Substitutions in an antibody Fv modelled against a Bacillaceae glutaredoxin domain-containing protein

The target was a glutaredoxin domain-containing protein from Bacillaceae, possibly a single domain of it.

Target sequence: MDKEILVYSSNNCSFCAKLKSWLDENNIPYINRDIDVPEIQKEFEKFNIYGIPVIFITDKNTKKTTRIVGFQPDAIKQVLEL

Starting Fv, with heavy (H:) and light (L:) chains each numbered sequentially: VH: QVQLVESGGGVVQPGRSLRLSCAASGFTFSKDAMHWVRQTPDRGLEWVAIIYDDGINKFYADSVKGRFTISRDNYKNTLYLQMNSLRAEDTAVYFCARDVTDYEPGTLHLYWGQGTLVTVSS VL: DIQMTQSPSTLSASVGDRVTITCRASQSIFSYLAWYQQKPGKAPKLLIYKASNLHTGVPSRFSGSGSGTEFTLTISGLQPDDFVTYYCLQYLQGFTFGQGTKVEIK

Predicted structure:
Amino acid sequence: MDKEILVYSSNNCSFCAKLKSWLDENNIPYINRDIDVPEIQKEFEKFNIYGIPVIFITDKNTKKTTRIVGFQPDAIKQVLEL
Amino acid sequence: QVQLVESGGGVVQPGRSLRLSCAASGFTFSKDAMHWVRQTPDRGLEWVAIIYDDGINKFYADSVKGRFTISRDNYKNTLYLQMNSLRAEDTAVYFCARDVTDYEPGTLHLYWGQGTLVTVSS
Amino acid sequence: DIQMTQSPSTLSASVGDRVTITCRASQSIFSYLAWYQQKPGKAPKLLIYKASNLHTGVPSRFSGSGSGTEFTLTISGLQPDDFVTYYCLQYLQGFTFGQGTKVEIK
Repeated sequence: MDKEILVYSSNNCSFCAKLKSWLDENNIPYINRDIDVPEIQKEFEKFNIYGIPVIFITDKNTKKTTRIVGFQPDAIKQVLEL
Repeated sequence: QVQLVESGGGVVQPGRSLRLSCAASGFTFSKDAMHWVRQTPDRGLEWVAIIYDDGINKFYADSVKGRFTISRDNYKNTLYLQMNSLRAEDTAVYFCARDVTDYEPGTLHLYWGQGTLVTVSS
Repeated sequence: DIQMTQSPSTLSASVGDRVTITCRASQSIFSYLAWYQQKPGKAPKLLIYKASNLHTGVPSRFSGSGSGTEFTLTISGLQPDDFVTYYCLQYLQGFTFGQGTKVEIK
């Protein structure tokens, strides 16, 4: 099933590095949005979430988006049906 | 009028359990993240946990992880904190707090309840 | 967890003095730092968010500065009501309060 994965992260965040390594190890493609960049930081603030990384998984067929906060590989596996 | 009323505090022995409740009114409870924060005279303020509006995304301070569980019932407008394996260092006034979203993004504005005292002693 | 180190723990001053309180984060929190004031027996009150933005209704004698790992709260011209406790709070990753600074009258 086709899913789009959007990740908000920072380069100096250890959980962000763990998440990206885990996604790479499992051959899961994702779009990274770097909150070190001011425009991305303002975009991220609109979600009112107090934690990074944040993952949005959108099903391309249904257009439903699931929000996962932090490094939660079991939750990601469930949404991706792995 | 926004109101947050904590209850369930009391005196308990170490190793025991206690459940705190926070009754919310005057706002759309189901749309806001909710927090537990505790305070002691010698250690000051300590954040304990957050639960987001979805009831699924939850995070805990390291000092309580594995022992405390935050939950919410959006139909009853009630926030809970289940505290297991209580220790003397868990003695504190426990506040629930509403994460107010009526302000510009990036504002951390908490609306606090009155607090409930938990005393863990032999 | 991100550690917050707040100093000093206690500060003695007189009405009219200028004082500074500092917080240091164990890793960069960008500008996601708030300052709270707490009077005895009361809930904490927001003073400053995002390191330097004054919350609505807070007197202009309060100011904040810093980014990354080093932050300061400055009170210019202490008033009688300011002799209370102040906390910094990081809110990039969860929440971590500093240990608090009690401002006492000399």

All structures and outcomes here were predicted by computation, and none was checked by experiment.

Design 1. The substitution H:T107W replaced a threonine in CDR-H3 that only grazed the target's Tyr50. Relative to the incumbent (the best design so far, here the starting Fv), it was predicted to disfavor complex formation. The variant could not be placed reliably on the target, so its contacts were unknown. Tryptophan is much larger than threonine and may have crowded the residues already gathered around Tyr50.

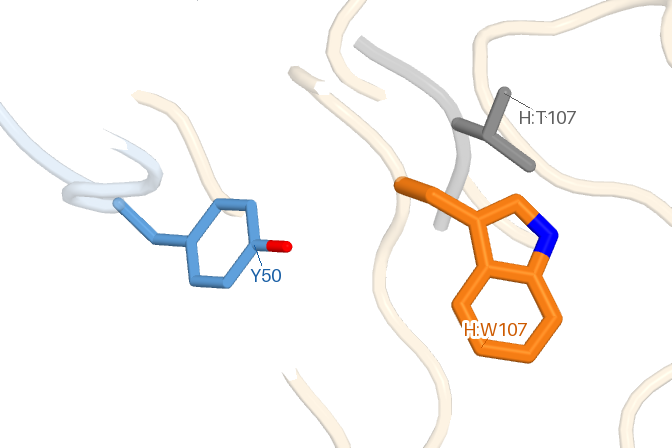
H:T107W near the target's Tyr50, with the old side chain in gray, the new one in orange and target residues in blue. Throughout, dashed lines are the polar contacts of just the one model drawn; the text follows the consensus of the predictions, so the two can differ.

Design 2. H:Y52M altered a CDR-H2 tyrosine that lay against the target's Ile49 and hydrogen-bonded to the backbone of Tyr50. Predicted affinity fell sharply. No dependable model of the complex emerged. Methionine is hydrophobic but has neither a rigid ring nor a hydroxyl, so it probably could not supply the same combination of packing and hydrogen bonding.

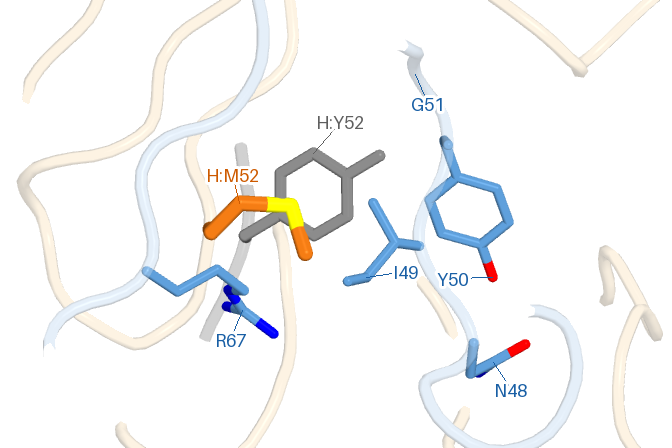
H:Y52M beside target residues Asn48 to Gly51 and Arg67.

Design 3. L:F30N exchanged a CDR-L1 phenylalanine, which rested on the target's Ser10 and Asp36, for a small amide. In the prediction, the variant performed about on par with the incumbent and was not carried forward. L:Asn30 made only glancing contact with Asp36 and Gln41. The ring apparently contributed little in this background, where its partners were polar residues that offered scant hydrophobic surface.

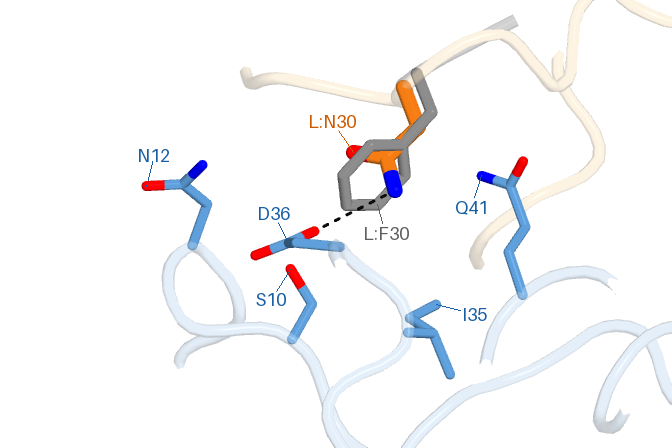
L:F30N with target residues Ser10, Asn12, Ile35, Asp36 and Gln41.

Design 4. H:Y52F removed just the hydroxyl from the tyrosine that contacted the target's Ile49 and the Tyr50 backbone. With this substitution, the model predicted looser binding, although the loss was smaller than with methionine. The position of the Fv on the target was again uncertain. The comparison suggested that the ring preserved some useful packing, while the hydroxyl was needed for the hydrogen bond to the backbone.

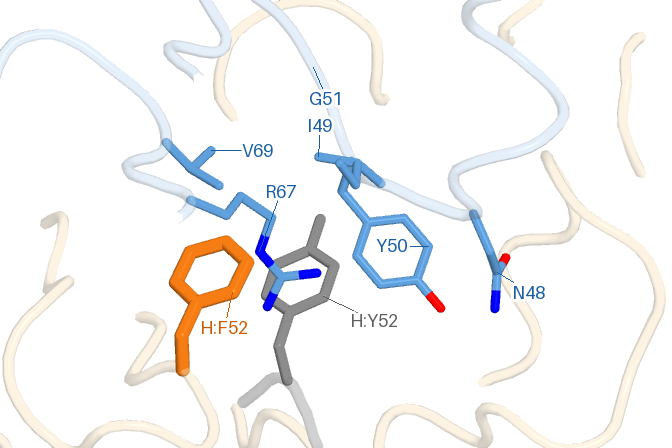
H:Y52F among target residues Asn48 to Gly51, Arg67 and Val69.

Design 5. H:D53Q neutralized and lengthened a CDR-H2 aspartate that formed a salt bridge with Arg67, on a strand of the target. Under this substitution, predicted binding was far worse. The model gave no trustworthy arrangement of the complex. Glutamine can hydrogen-bond to arginine but cannot pair with its charge. Although H:Asp54 had also bridged to Arg67, that neighboring acid seemed insufficient by itself.

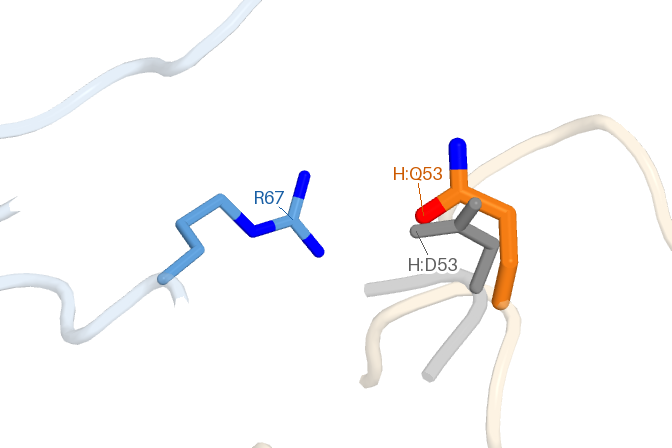
H:D53Q near the target's Arg67, with the variant laid onto the earlier design's pose.

Design 6. L:K50Y put an aromatic ring in place of a CDR-L2 lysine that lay along Glu45, in a target helix, and formed a salt bridge with it. Relative to the incumbent, the change appeared in the model to disfavor complex formation strongly. The variant's contacts could not be established. Loss of the positive charge was the likeliest cause, although the ring may also have fitted poorly where a flexible chain had been.

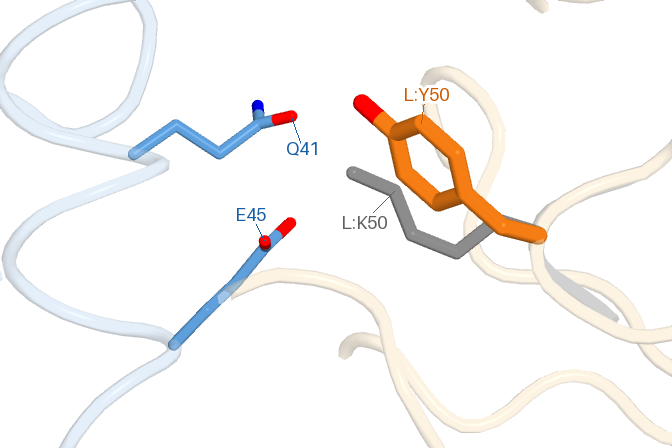
L:K50Y near the target's Gln41 and Glu45, with the variant laid onto the earlier design's pose.

Design 7. L:Q93H changed a CDR-L3 glutamine that pressed against the target's Gly51 and Ile52 and hydrogen-bonded to the Ile52 backbone. The computed affinity went down, and the binding geometry was left unresolved. Histidine can also form hydrogen bonds, but its ring holds the polar atoms in a more rigid arrangement. It may have been unable to meet the backbone at the distance and angle that glutamine reached.

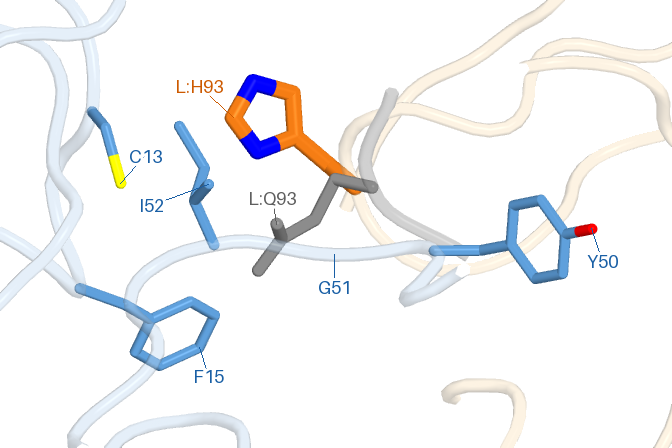
L:Q93H with target residues Cys13, Phe15, Tyr50, Gly51 and Ile52.

Design 8. L:S28G removed the side chain of a CDR-L1 serine that had no persistent contact with the target. The variant was predicted to perform better than the incumbent and took its place. L:Gly28 made no lasting contact either, so the contacts did not explain the gain. Glycine permits backbone angles that other residues disfavor and might have let the loop settle differently, but this remained conjecture.

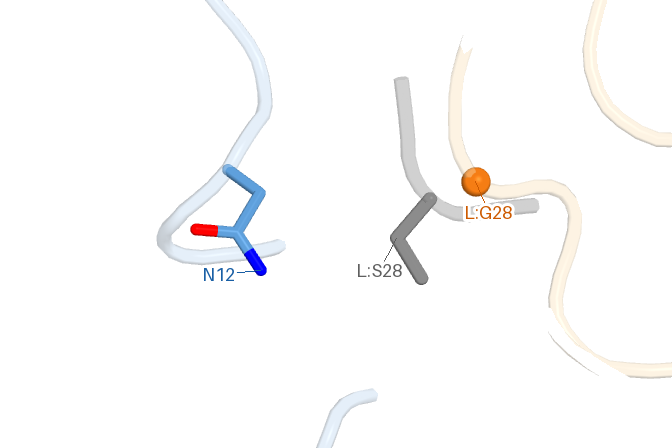
L:S28G near the target's Asn12.

Design 9. L:Y32H, made on the incumbent carrying L:S28G, replaced a CDR-L1 tyrosine that lay across the target's Gln41 and Glu45 and hydrogen-bonded to Glu45. The expected result was much looser binding. No well-defined complex was obtained. Histidine is smaller and shorter than tyrosine, so it probably both covered less of the helix and fell short of the Glu45 carboxylate.

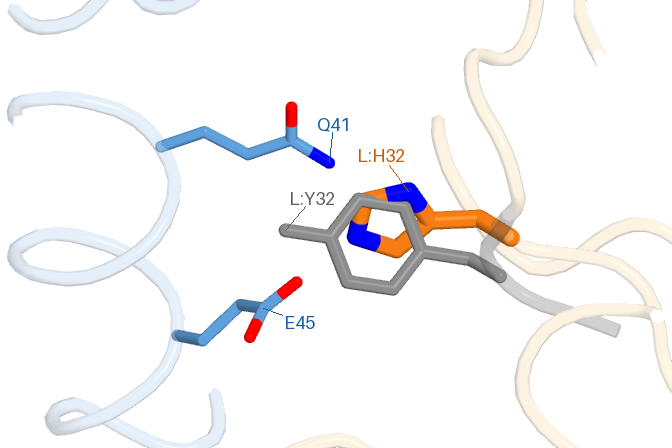
L:Y32H beside the target's Gln41 and Glu45.

Design 10. L:L92F enlarged a CDR-L3 leucine whose contact with the target was a backbone-to-backbone hydrogen bond to Gly51. Under this substitution, modelled binding was better, and the variant, L:S28G+L:L92F, became the incumbent. L:Phe92 kept the backbone bond and laid its ring against the target's Ile35 and Ile52, while L:Tyr32 gained a hydrogen bond to Gln41. The larger side chain probably helped by covering a hydrophobic patch that leucine had left unused. A main-chain bond does not require a particular side chain, so the new packing could be added without sacrificing it.

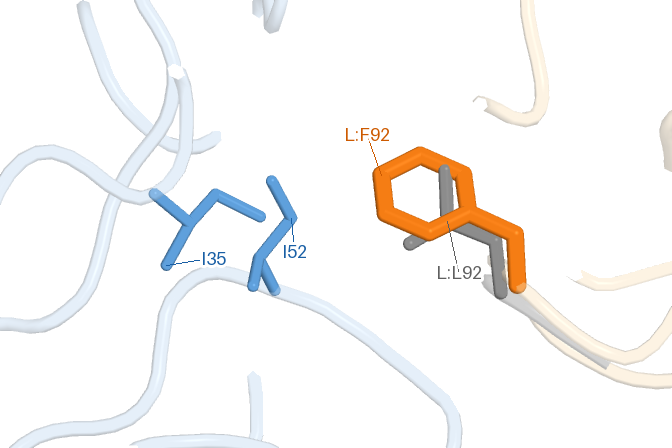
L:L92F with the target's Ile35 and Ile52.

Design 11. L:F30H returned to the CDR-L1 phenylalanine, which in the current incumbent contacted the target's Ile35, Asp36 and Gln41. The substitution was predicted to disfavor complex formation. L:His30 hydrogen-bonded to Asp36 but gave up the ring's packing. Also lost were the bond from L:Tyr32 to Gln41, the backbone bond from L:Phe92 to Gly51, and the contact of H:Tyr52 with Tyr50. The new polar contact apparently did not repay these losses. Asparagine had been tolerated in design 3, but the phenylalanine had not then been resting on Ile35, and its role may since have grown.

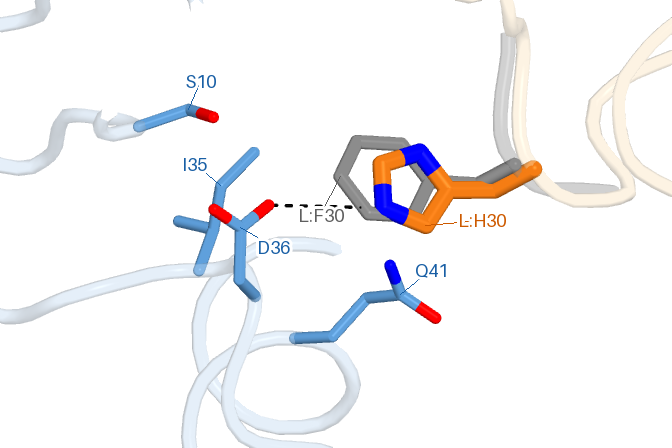
L:F30H with target residues Ser10, Ile35, Asp36 and Gln41.

Design 12. L:F30L offered an aliphatic side chain in place of the same ring, which spanned the target's Ile35, Asp36 and Gln41. Predicted affinity declined. L:Leu30 retained only the contact with Ile35. Elsewhere, L:Phe92 no longer touched Ile35, L:Tyr32 lost its bond to Gln41, and H:Tyr52 lost its packing against Tyr50. Hydrophobicity alone thus seemed inadequate in this background, where the broad phenyl ring may have helped to position its neighbors.

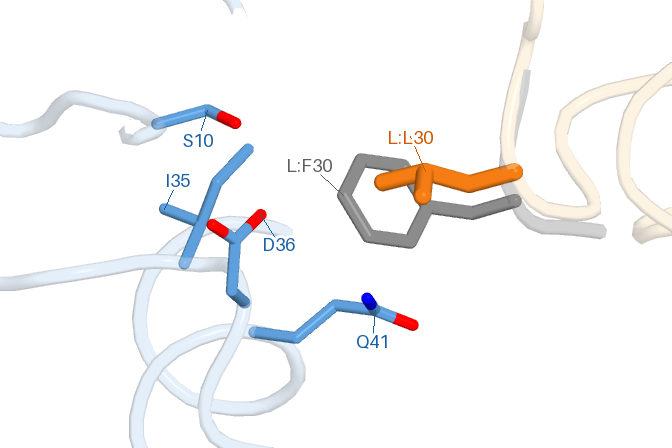
L:F30L with target residues Ser10, Ile35, Asp36 and Gln41.

Design 13. H:Y52H placed a smaller, polar ring at the CDR-H2 tyrosine, which now lay against both Ile49 and Tyr50 of the target and still bonded to the Tyr50 backbone. The variant performed far worse than the incumbent in the prediction. H:His52 lost all of these contacts and leaned on Arg67 instead, and the bond from L:Tyr32 to Gln41 disappeared. Taken with methionine and phenylalanine, this suggested that the site required both a full-sized ring and a hydrogen-bonding group at its tip.

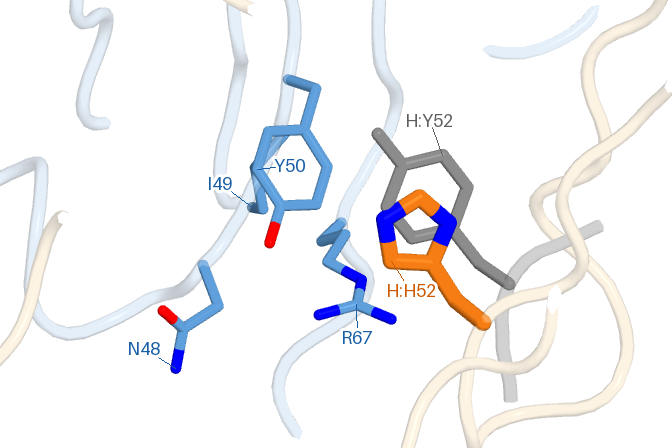
H:Y52H with target residues Asn48, Ile49, Tyr50 and Arg67.

Design 14. L:G94F added a large side chain to a CDR-L3 glycine whose backbone hydrogen-bonded to that of the target's Tyr50. Introducing it gave looser binding in the model. The backbone bond survived, but the ring gained no packing, and both H:Ile50 and H:Tyr52 lost their packing against Tyr50. The added bulk probably disturbed the pocket that the heavy and light chains formed around this residue. Unlike L:Phe92, this ring apparently had no vacant hydrophobic surface to cover.

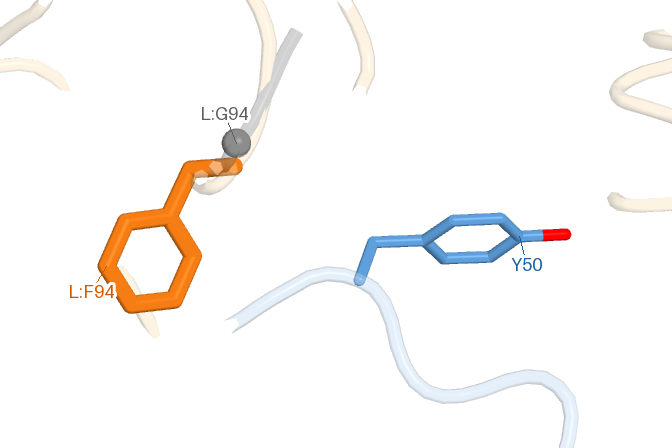
L:G94F beside the target's Tyr50.

Design 15. L:Y32F deleted the hydroxyl of the CDR-L1 tyrosine, which by now both contacted and hydrogen-bonded to the target's Gln41 and Glu45. Under this substitution, computed binding was worse. L:Phe32 still lay against both residues but bonded to neither, which pointed to the hydroxyl as a contributor in its own right. The larger penalty for histidine, though seen in an earlier background, suggested that the size of the ring also mattered.

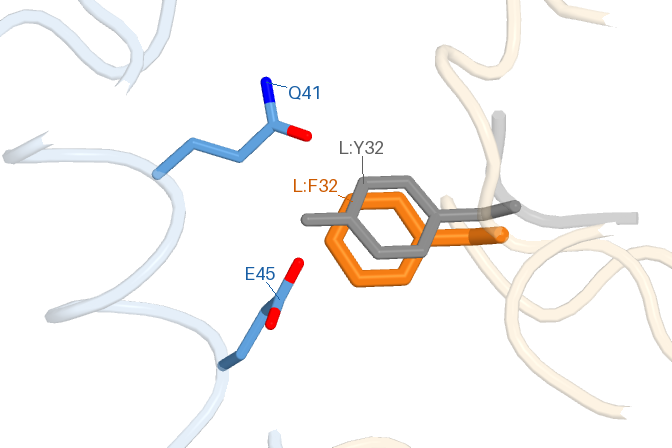
L:Y32F beside the target's Gln41 and Glu45.

Design 16. H:G106D introduced an acid at a CDR-H3 glycine that only brushed the target's Glu45 and Asn48. Relative to the incumbent, it was predicted to disfavor complex formation. H:Asp106 made a backbone hydrogen bond to Asn48, and H:Asn57 gained a bond to Gln72, but the new aspartate sat against the similarly charged Glu45. H:Pro105 lost contact with Glu45, H:Tyr52 lost its packing against Tyr50, and L:Tyr32 lost its bond to Gln41. Charge repulsion, perhaps compounded by the loss of glycine's flexibility, probably outweighed the added hydrogen bonds.

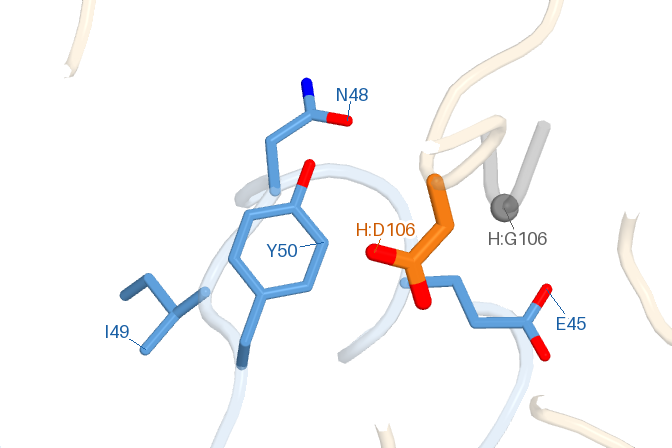
H:G106D with target residues Glu45, Asn48, Ile49 and Tyr50.

The best design overall was design 10, L:S28G+L:L92F. It was predicted to bind far better than the starting Fv, although its interface was modelled with only moderate confidence.

Final sequence: VH: QVQLVESGGGVVQPGRSLRLSCAASGFTFSKDAMHWVRQTPDRGLEWVAIIYDDGINKFYADSVKGRFTISRDNYKNTLYLQMNSLRAEDTAVYFCARDVTDYEPGTLHLYWGQGTLVTVSS VL: DIQMTQSPSTLSASVGDRVTITCRASQGIFSYLAWYQQKPGKAPKLLIYKASNLHTGVPSRFSGSGSGTEFTLTISGLQPDDFVTYYCLQYFQGFTFGQGTKVEIK

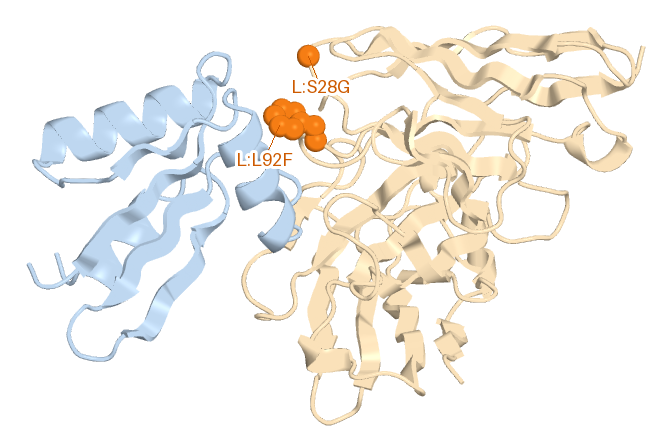
The whole final complex, with the target in pale blue, the Fv in pale orange and the side chains that differ from the start as orange spheres.

For this target, the predictions favored a binder that enclosed the loop from Ile49 to Ile52. The target's Tyr50 was surrounded by H:Ile50, H:Tyr52, H:Asp99, H:Leu108, L:Tyr91 and L:Phe95, with H:Asp99 also hydrogen-bonding to it. Of these, only H:Tyr52 was varied, and tyrosine was preferred to every alternative tried. The loop's backbone was also held by CDR-L3, where the model favored phenylalanine at L:92 to cover Ile35 and Ile52, glutamine at L:93, and glycine at L:94.

On the flanks, the predictions favored complementary charges: aspartate at H:53 for the target's Arg67, alongside the untested H:Asp54, and lysine at L:50 for Glu45. They also favored tyrosine at L:32 for Gln41 and Glu45, and phenylalanine at L:30 once that ring rested on Ile35. Glycine at L:28 was preferred for reasons the contacts did not reveal. They disfavored bulky side chains at H:107 and L:94 near Tyr50, an acid beside Glu45, removal of either tested salt bridge, and loss of the hydroxyl from H:Tyr52 or L:Tyr32.